Side-chain replacements in a minibinder against a Sulfurimonas acetyltransferase

The binder covers an exposed strand and a neighboring helix on an acetyltransferase from Sulfurimonas, a surface with a hydrophobic center and charged edges. The binder is a 79-residue miniprotein with two helices and four strands. All structures and effects on binding are computational predictions, not measurements.

Target sequence: MYTKNMALNYIKMVQESSAHKVFAVCDIKTDFHIGNVSLQNISPKNRSAELAIVIGERNFIGKGIGKEAGKLLIEYGFKKLNLHRIYCGTSQYNIAMQKLALNLKMKQEGIGIDAMMKNNKFIDIYRYAIINKDTMSENNI

Starting binder sequence: MTLEELAEALKAARRRLRPANNPEARARRARVLHEILKSLDPEADIFYIREGNTQLFQFGGFVIVIDADGSIAVWRRRQ

In silico complex, binder last:
């Protein structure tokens, strides 16, 4: 027998489990899979999502693919998913992702001190976000 | 090229950009769109990502989205 709270938790879980969209980055001619870019933790209530980018194919590393994939998915998130805020976080040591976030016009909004354990050491996570300028006026105005 | 000119070209090619509900159909649709876009601007970079049978393309300063059912949306990318 389910209580009212258990039913509400189930509805929230289903909504959050459908809150990820994972896109394959592909060569348009061959459909060869190069990497993934995703919007995770999509919150329709908060109109926000986390951006994640993974380019795994060696022949495509360093060719700006992460920047183009991020730009395209941010456009999709703002225009098609009605998002207001897209954010990401990366290790203090991941300079490439830090630069990518800035190239995507994200602004650093903070540092998560000792926010991740890696190789038996706590490391900081640098946090970035971009706000949809087209929806800023929706704050009850 | 204006957004309106791109939209008209995509509308004219709509019968070639048919619904796609499997990997072969979506790959064919991507190649057809690539052909169309290269005919419009041979020098433009075209970037492609997909989630299932929804396909997203960046073409110069534009974004093109084609859903599984063949619905097309197009807009000018903000910087």
């Amino acid at each position: 027998m389910y209580t009212k709270n258990m039913a509400l938790n189930y509805i929230k879980m289903v909504q959050e489990s459908s809150a990820h969209k994972v896109f394959a980055v592909c060569d348009i001619k061959t459909d060869f899979h190069i990497g993934n870019v995703s919007l995770q933790n999509i919150s329709p209530k908060n109109r926000s999502a986390e951006l994640a980018i993974v380019i795994g194919e060696r022949n495509f590393i360093g060719k700006g693919i992460g920047k183009e994939a991020g730009k395209l998915l941010i456009e999709y998130g703002f225009k098609k998913l009605n998002l207001h805020r897209i954010y990401c976080g990366t290790s203090q040591y991941n300079i490439a992702m830090q630069k990518l976030a800035l190239n995507l016009k994200m602004k650093q909004e903070g540092i998560g001190i000792d926010a991740m354990m890696k190789n038996n050491k706590f490391i900081d996570i640098y946090r970035y976000a971009i706000i949809n300028k087209d929806t800023m006026s929706e704050n009850n105005i | 090229m204006t957004l309106e000119e791109l939209a008209e070209a995509l509308k004219a090619a709509r019968r070639r950009l048919r619904p796609a509900n499997n990997p072969e159909a979506r790959a064919r649709r991507a190649r057809v769109l690539h052909e169309i876009l290269k005919s419009l601007d041979p020098e433009a970079d075209i970037f492609y990502i997909r989630e299932g049978n929804t396909q997203l393309f960046q073409f110069g300063g534009f974004v093109i989205v084609i859903d599984a059912d063949g619905s097309i949306a197009v807009w000018r990318r903000r910087q």

Each trial modifies the reference, meaning the best design so far. Replaced residues belong to the binder, and the residues they contact belong to the target.

Trial 1 puts alanine in place of His34, which rests on target Ile28 and Lys29, and proline in place of Glu51, which touches Phe23. The model suggests that the pair leaves affinity far lower than before. No reliable complex emerges. Proline may distort the first strand and alanine may weaken the helix contact, but the two effects cannot be separated.

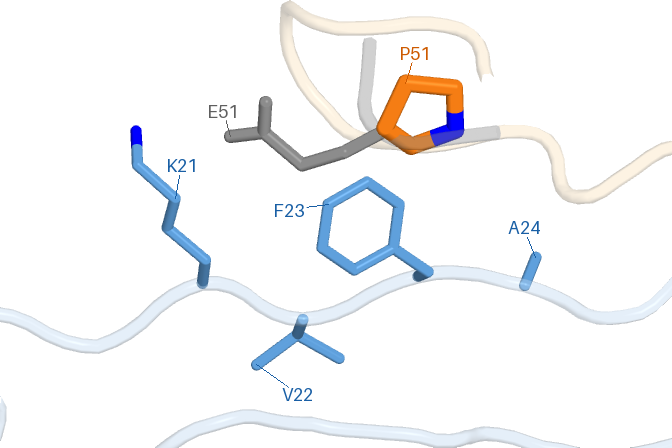
Proline in place of Glu51 near target Val22 and Phe23, with the old side chain gray, the new one orange and target residues blue. Dashes in these pictures mark polar contacts in a single prediction; the discussion ignores those that don't recur across predictions.

Trial 2 puts leucine in place of Phe47, which contacts target Ile65, Glu68 and Ala69, and phenylalanine in place of Ile49, which sits among Phe23, Val25, Val37, Leu72 and Leu73. These replacements greatly weaken predicted affinity. The binder's placement becomes uncertain, suggesting that shape matters here as well as hydrophobicity.

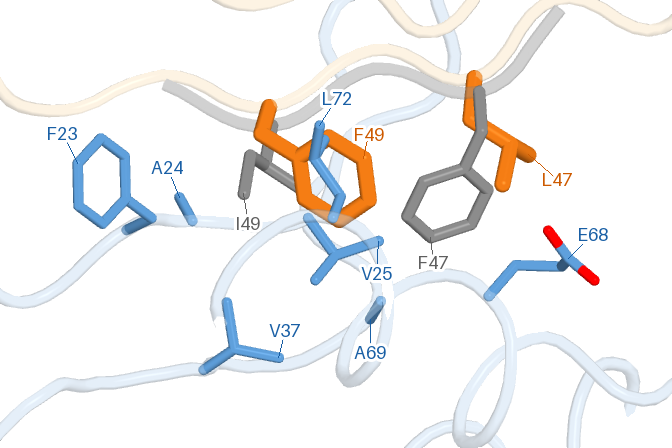
Leucine in place of Phe47 and phenylalanine in place of Ile49, with target Phe23, Val25, Ala69 and Leu72.

Trial 3 puts glutamate in place of Ala30, which grazes target Ile28, and tyrosine in place of Val63, which lies against Leu72 and Glu75. The computed effect is a large drop in affinity. The model finds no dependable arrangement, possibly because tyrosine crowds the target helix.

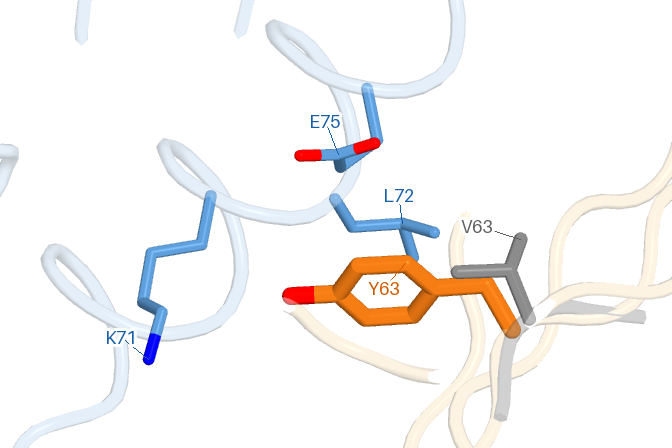
Tyrosine in place of Val63, with target Lys71, Leu72 and Glu75.

Trial 4 puts lysine in place of Glu51, beside target Phe23, and methionine in place of Leu56, which contacts Phe23, Leu72 and Tyr76. Versus the reference, this variant is predicted to be the weaker binder. Methionine keeps the same partners, lysine adds Lys21, and binder Arg78 stops packing against Asp134. These small shifts offer no clear cause.

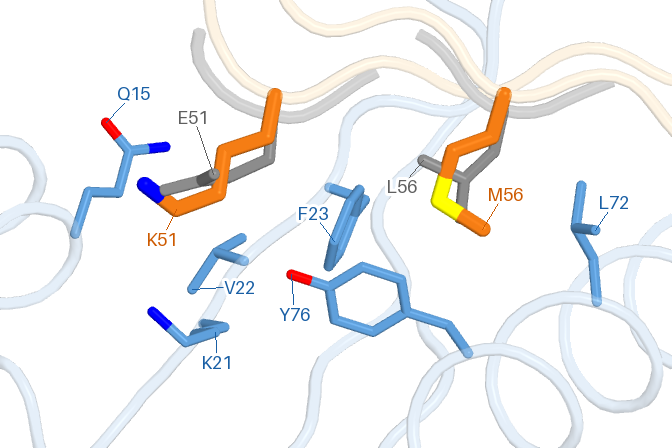
Lysine in place of Glu51 and methionine in place of Leu56, with target Lys21, Phe23, Leu72 and Tyr76.

Trial 5 puts isoleucine in place of Leu56 and asparagine in place of Arg50, which lies across target Ala24 and Cys26. The model suggests that affinity ends up much lower. Isoleucine retains leucine's partners. Asparagine keeps the backbone hydrogen bond to Ala24 but loses the packing, and binder Tyr48 loses its backbone bond to Cys26, so the pairing between binder and target strands probably loosens.

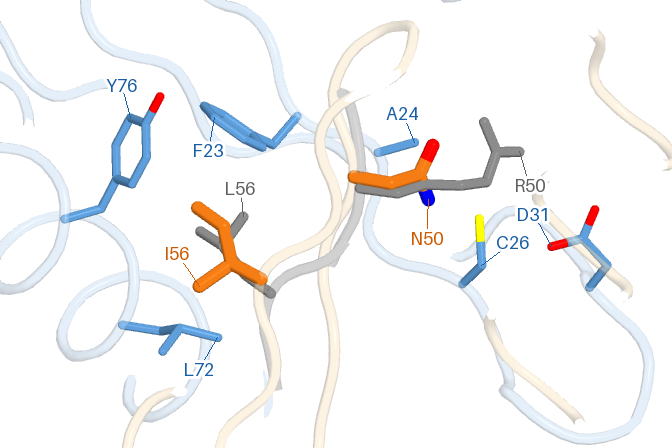
Asparagine in place of Arg50 and isoleucine in place of Leu56, with target Phe23, Ala24, Cys26 and Leu72.

Trial 6 puts valine in place of Glu51, next to target Phe23, and tyrosine in place of Phe57, which touches Ile28. The pair sharply weakens computed affinity. Both contacts survive and valine adds Val22, but binder Tyr48 again loses its bond to Cys26, which may account for the decline.

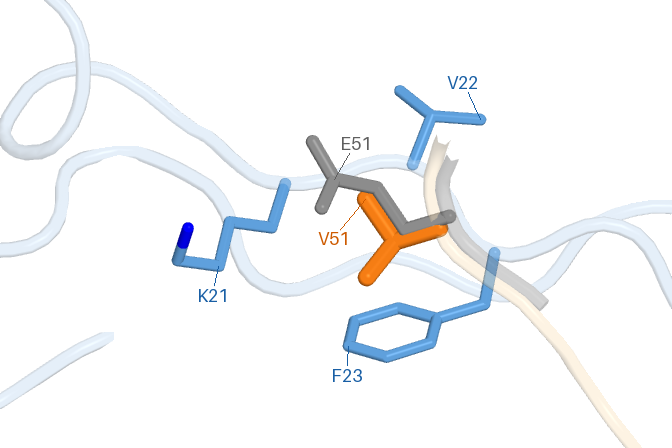
Valine in place of Glu51, with target Lys21, Val22 and Phe23.

Trial 7 puts tryptophan in place of Ala30, at the edge of target Ile28, and aspartate in place of Phe47, against the target helix. The predicted result is far lower affinity. No trustworthy complex forms. Aspartate would bring negative charge to a largely nonpolar patch beside Glu68, although tryptophan's bulk may also contribute.

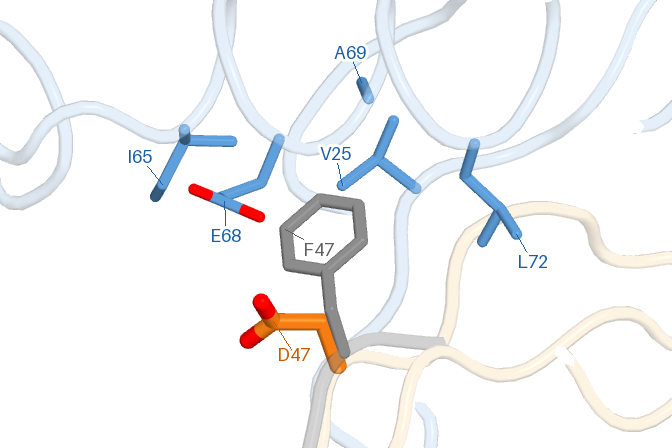
Aspartate in place of Phe47, laid onto the earlier design's pose, with target Ile65, Glu68 and Ala69.

Trial 8 puts arginine in place of Glu51, on target Phe23, and methionine in place of Arg78, a loop residue salt-bridged to Asp134. This variant is expected to be a stronger binder than the reference, and it takes over that role. Arginine lies along Lys21, Val22 and Phe23 despite the like charge of Lys21. Methionine trades the salt bridge for packing against Glu75, Phe78 and Lys79. Broader nonpolar contact may help at either site.

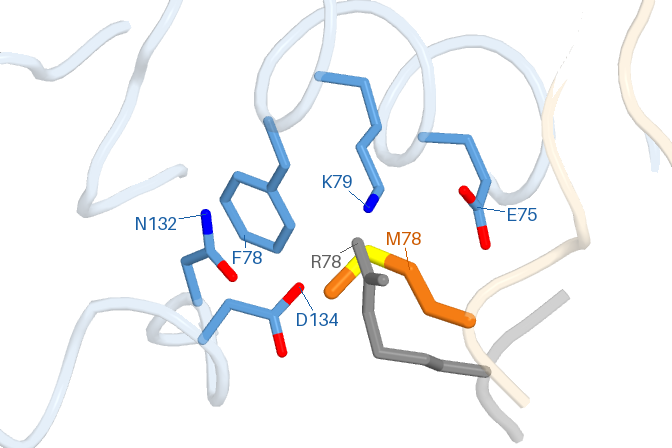
Methionine in place of Arg78, with target Glu75, Phe78, Lys79 and Asp134.

Trial 9 puts methionine in place of Ile49, which in this reference touches target Phe23, Val25, Leu72 and Leu73. The model suggests that affinity is higher than before, and the replacement is kept. Methionine holds these partners and also reaches Val37. A flexible, unbranched chain seems to fill this pocket better than isoleucine, and perhaps better than the rigid ring of trial 2.

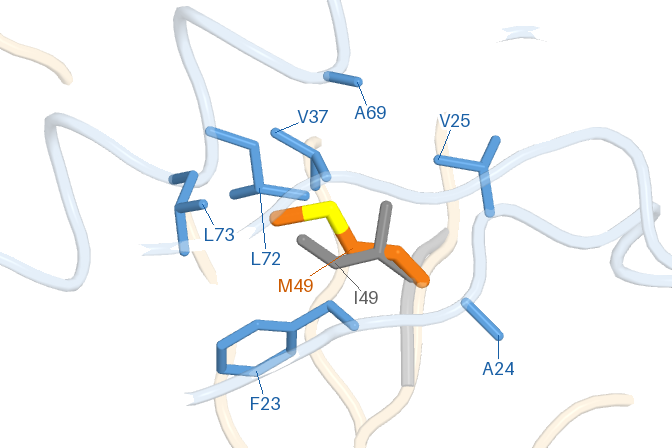
Methionine in place of Ile49, with target Phe23, Val25, Val37, Leu72 and Leu73.

Trial 10 puts glutamate in place of Trp75, which hydrogen-bonds to target Glu75 and lies against Lys79 and Lys80. The replacement severely weakens predicted affinity. Glutamate forms salt bridges with both lysines, but the ring's contacts disappear, and binder Val63 and Val65 lose contacts with the helix. Exposed charge pairs apparently cannot substitute for broad packing.

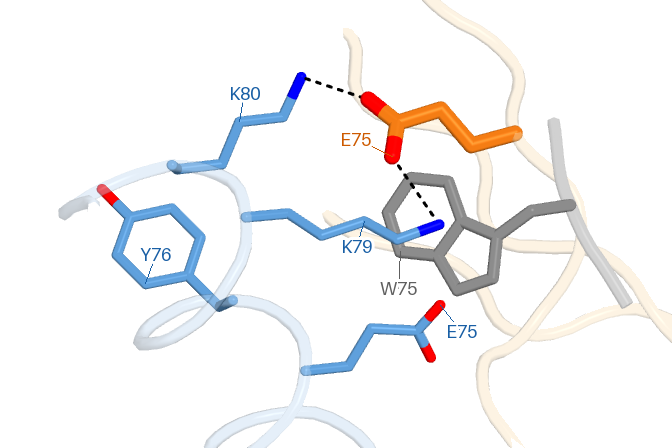
Glutamate in place of binder Trp75, with target Glu75, Lys79 and Lys80.

Trial 11 puts phenylalanine in place of Val65, which touches target Tyr76, and arginine in place of Ser71, which has no lasting contact. Together they raise computed affinity, and both enter the reference. Phenylalanine spans Tyr76 and Lys80, while binder Leu3, Ala7 and Leu10 now meet Asn139 or Ile141 in the target's tail. Arginine makes no stable contact, so the ring is the likelier contributor, though it is not tested alone.

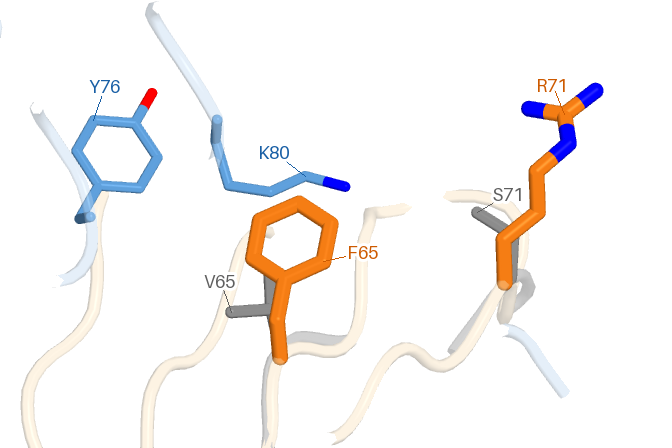
Phenylalanine in place of Val65 and arginine in place of Ser71, with target Tyr76 and Lys80.

Trial 12 puts tryptophan in place of Arg50, which now forms a salt bridge with target Asp31 besides covering Ala24 and Cys26. Versus the reference, the variant is predicted to be the weaker binder. Tryptophan preserves the packing and backbone bond, so the missing salt bridge is a plausible cause.

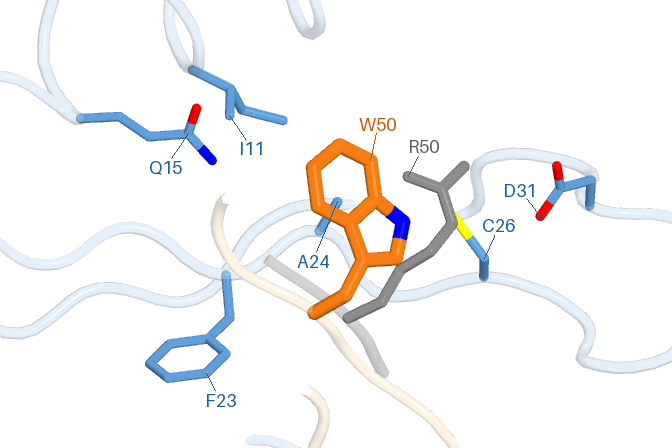
Tryptophan in place of Arg50, with target Ala24, Cys26 and Asp31.

Trial 13 puts glutamate in place of Arg51, which lies along target Lys21 to Phe23, and arginine in place of Met78, which touches Glu75, Phe78 and Met136. The model suggests that affinity stays about where it was, and the reference stands. Glutamate gives up Lys21, while arginine forms salt bridges with Glu75 and Asp134. Because this reverses trial 8, that pair's advantage appears to depend on the surrounding design.

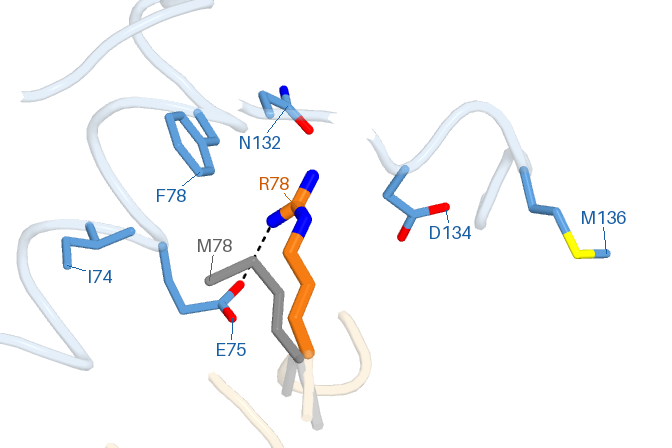
Arginine in place of Met78, with target Glu75, Phe78, Asp134 and Met136.

Trial 14 puts threonine in place of Arg50, the partner of target Ala24, Cys26 and Asp31. This greatly weakens predicted affinity. Only the backbone bond remains. Losing both packing and charge probably explains why threonine fares worse than tryptophan.

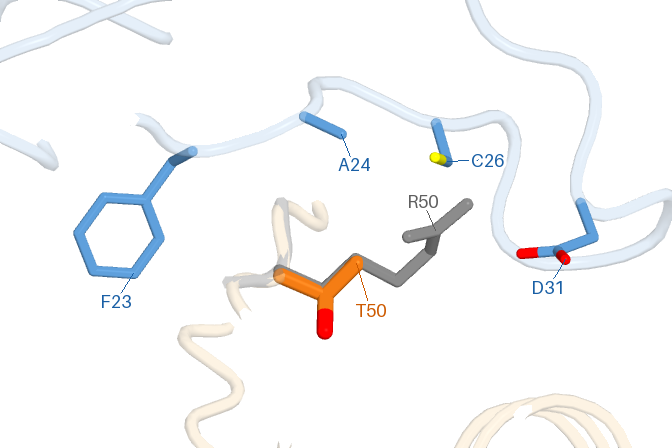
Threonine in place of Arg50, with target Ala24, Cys26 and Asp31.

Trial 15 puts glutamine in place of Phe65, on target Tyr76 and Lys80, and arginine in place of Ala73, which touches Glu138. The computed effect is a steep fall in affinity. Glutamine only skims the ring's former partners, arginine sits near the like-charged Lys80, and the binder's first helix releases Ile141. Lost packing and repulsion could both contribute.

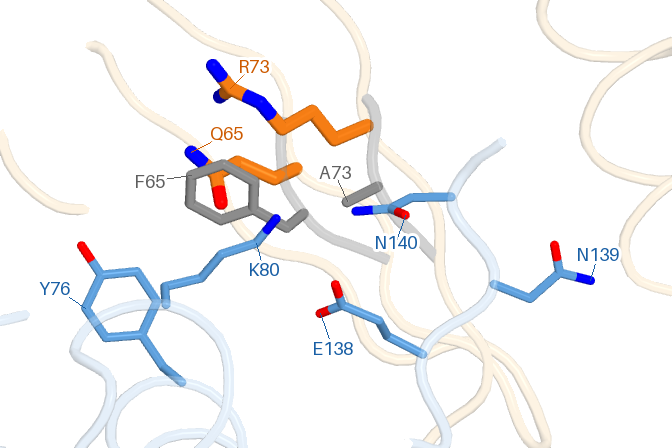
Glutamine in place of Phe65 and arginine in place of Ala73, with target Tyr76, Lys80 and Glu138.

Trial 16 puts phenylalanine in place of Tyr48, on target Cys26 and Ile28, and arginine in place of Val74, which packs against Asn139 and Ile141 and shares a backbone bond with Asn139. The variant is expected to be a weaker binder than the reference. Phenylalanine keeps tyrosine's contacts, whereas arginine loses valine's and the first helix loses contacts with the tail. Position 74 is therefore the likelier cause.

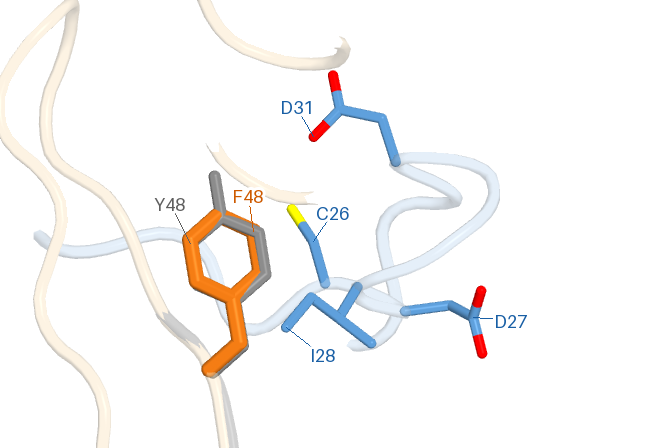
Phenylalanine in place of Tyr48, with target Cys26 and Ile28.

Trial 17 puts valine in place of His34, against target Ile28 and Lys29, and aspartate in place of Ala73, against Glu138. The model suggests that affinity is far lower than before. Valine retains only Ile28. Aspartate pairs with Lys80, but its contact with Glu138 and several first-helix contacts with the tail vanish. With trial 15, this suggests that either charge at position 73 may displace the tail.

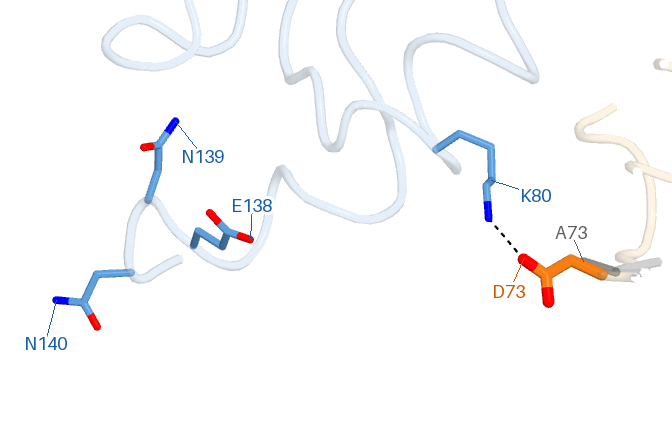
Aspartate in place of Ala73, with target Lys80, Glu138 and Asn139.

Trial 18 puts asparagine in place of Arg50, which reaches target Asp31, and tyrosine in place of Trp75, which contacts Glu75, Lys79, Lys80 and Glu138. The pair weakens predicted affinity by a wide margin. Asparagine keeps only the backbone bond, tyrosine touches only Lys79, and tail contacts fall away. Both side chains seem too small for their sites.

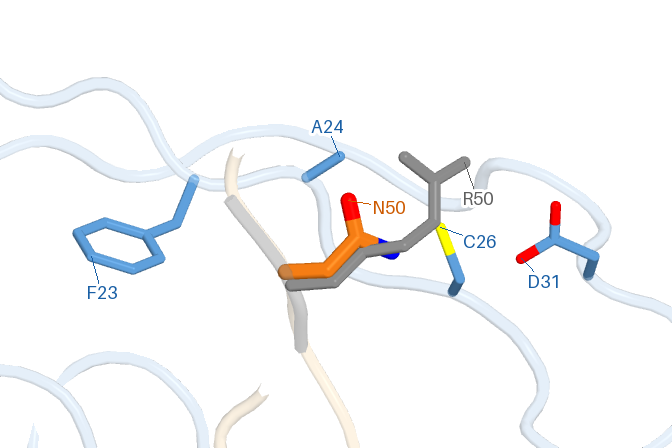
Asparagine in place of Arg50, with target Ala24, Cys26 and Asp31.

Trial 19 puts alanine in place of Gln58, which brushes target Glu68 and Leu72, and serine in place of Ala73, beside Glu138. The replacements raise computed affinity and are both kept. Alanine settles against Leu72, while serine hydrogen-bonds to Lys80, Glu138 and Asn140. A small, neutral hydroxyl may tie the target's helix and tail together, though either replacement could supply the gain.

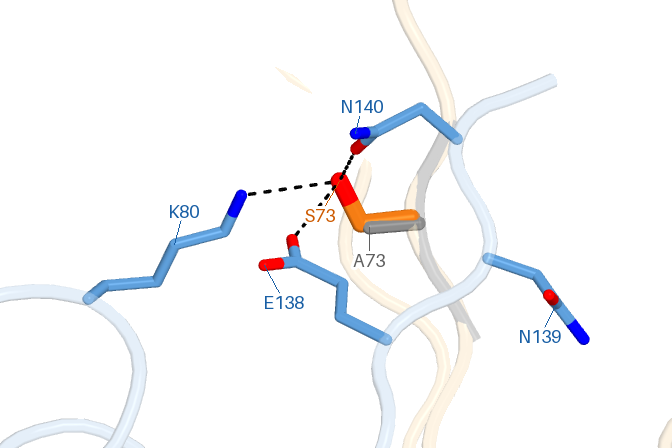
Serine in place of Ala73, with target Lys80, Glu138 and Asn140.

This variant is the best overall, with a confidently modelled interface and far stronger predicted binding than the starting design. It carries Met49, Arg51, Ala58, Phe65, Arg71, Ser73 and Met78.

Final binder sequence: MTLEELAEALKAARRRLRPANNPEARARRARVLHEILKSLDPEADIFYMRRGNTQLFAFGGFVIFIDADGRISVWRRMQ

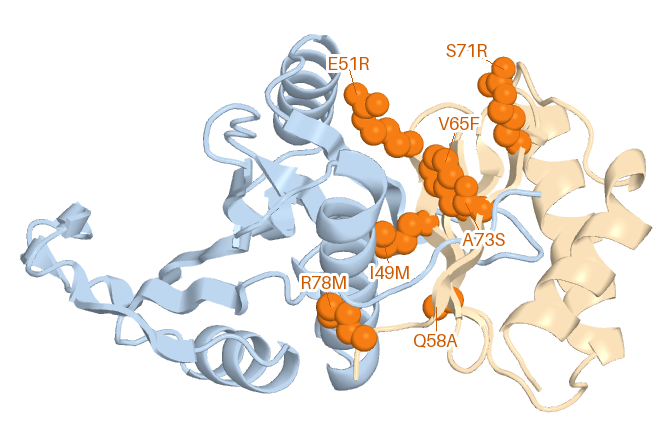
The final complex, with the target pale blue, the binder pale orange and side chains that differ from the start as orange spheres.

The predictions favor a binder whose Tyr48 and Arg50 pair through their backbones with target Cys26 and Ala24. Position 49 suits a flexible hydrophobic chain that reaches target Val37, and position 50 suits a long, positive one that covers the strand and meets target Asp31. Against the target helix, the favored design has large aromatics at binder positions 47, 65 and 75 and aliphatic residues at 56, 58 and 63. The target's tail appears best held by binder Ser73, Val74 and the first helix, while positions 51 and 78, changed together, allow some latitude.

The predictions argue against shortening binder Arg50 or trading the ring of Trp75 for salt bridges. On the weaker evidence of paired replacements, they also disfavor proline in the first strand, bulk at 49 or 63, loss of the ring at 47 or 65, and charge at 73 or 74.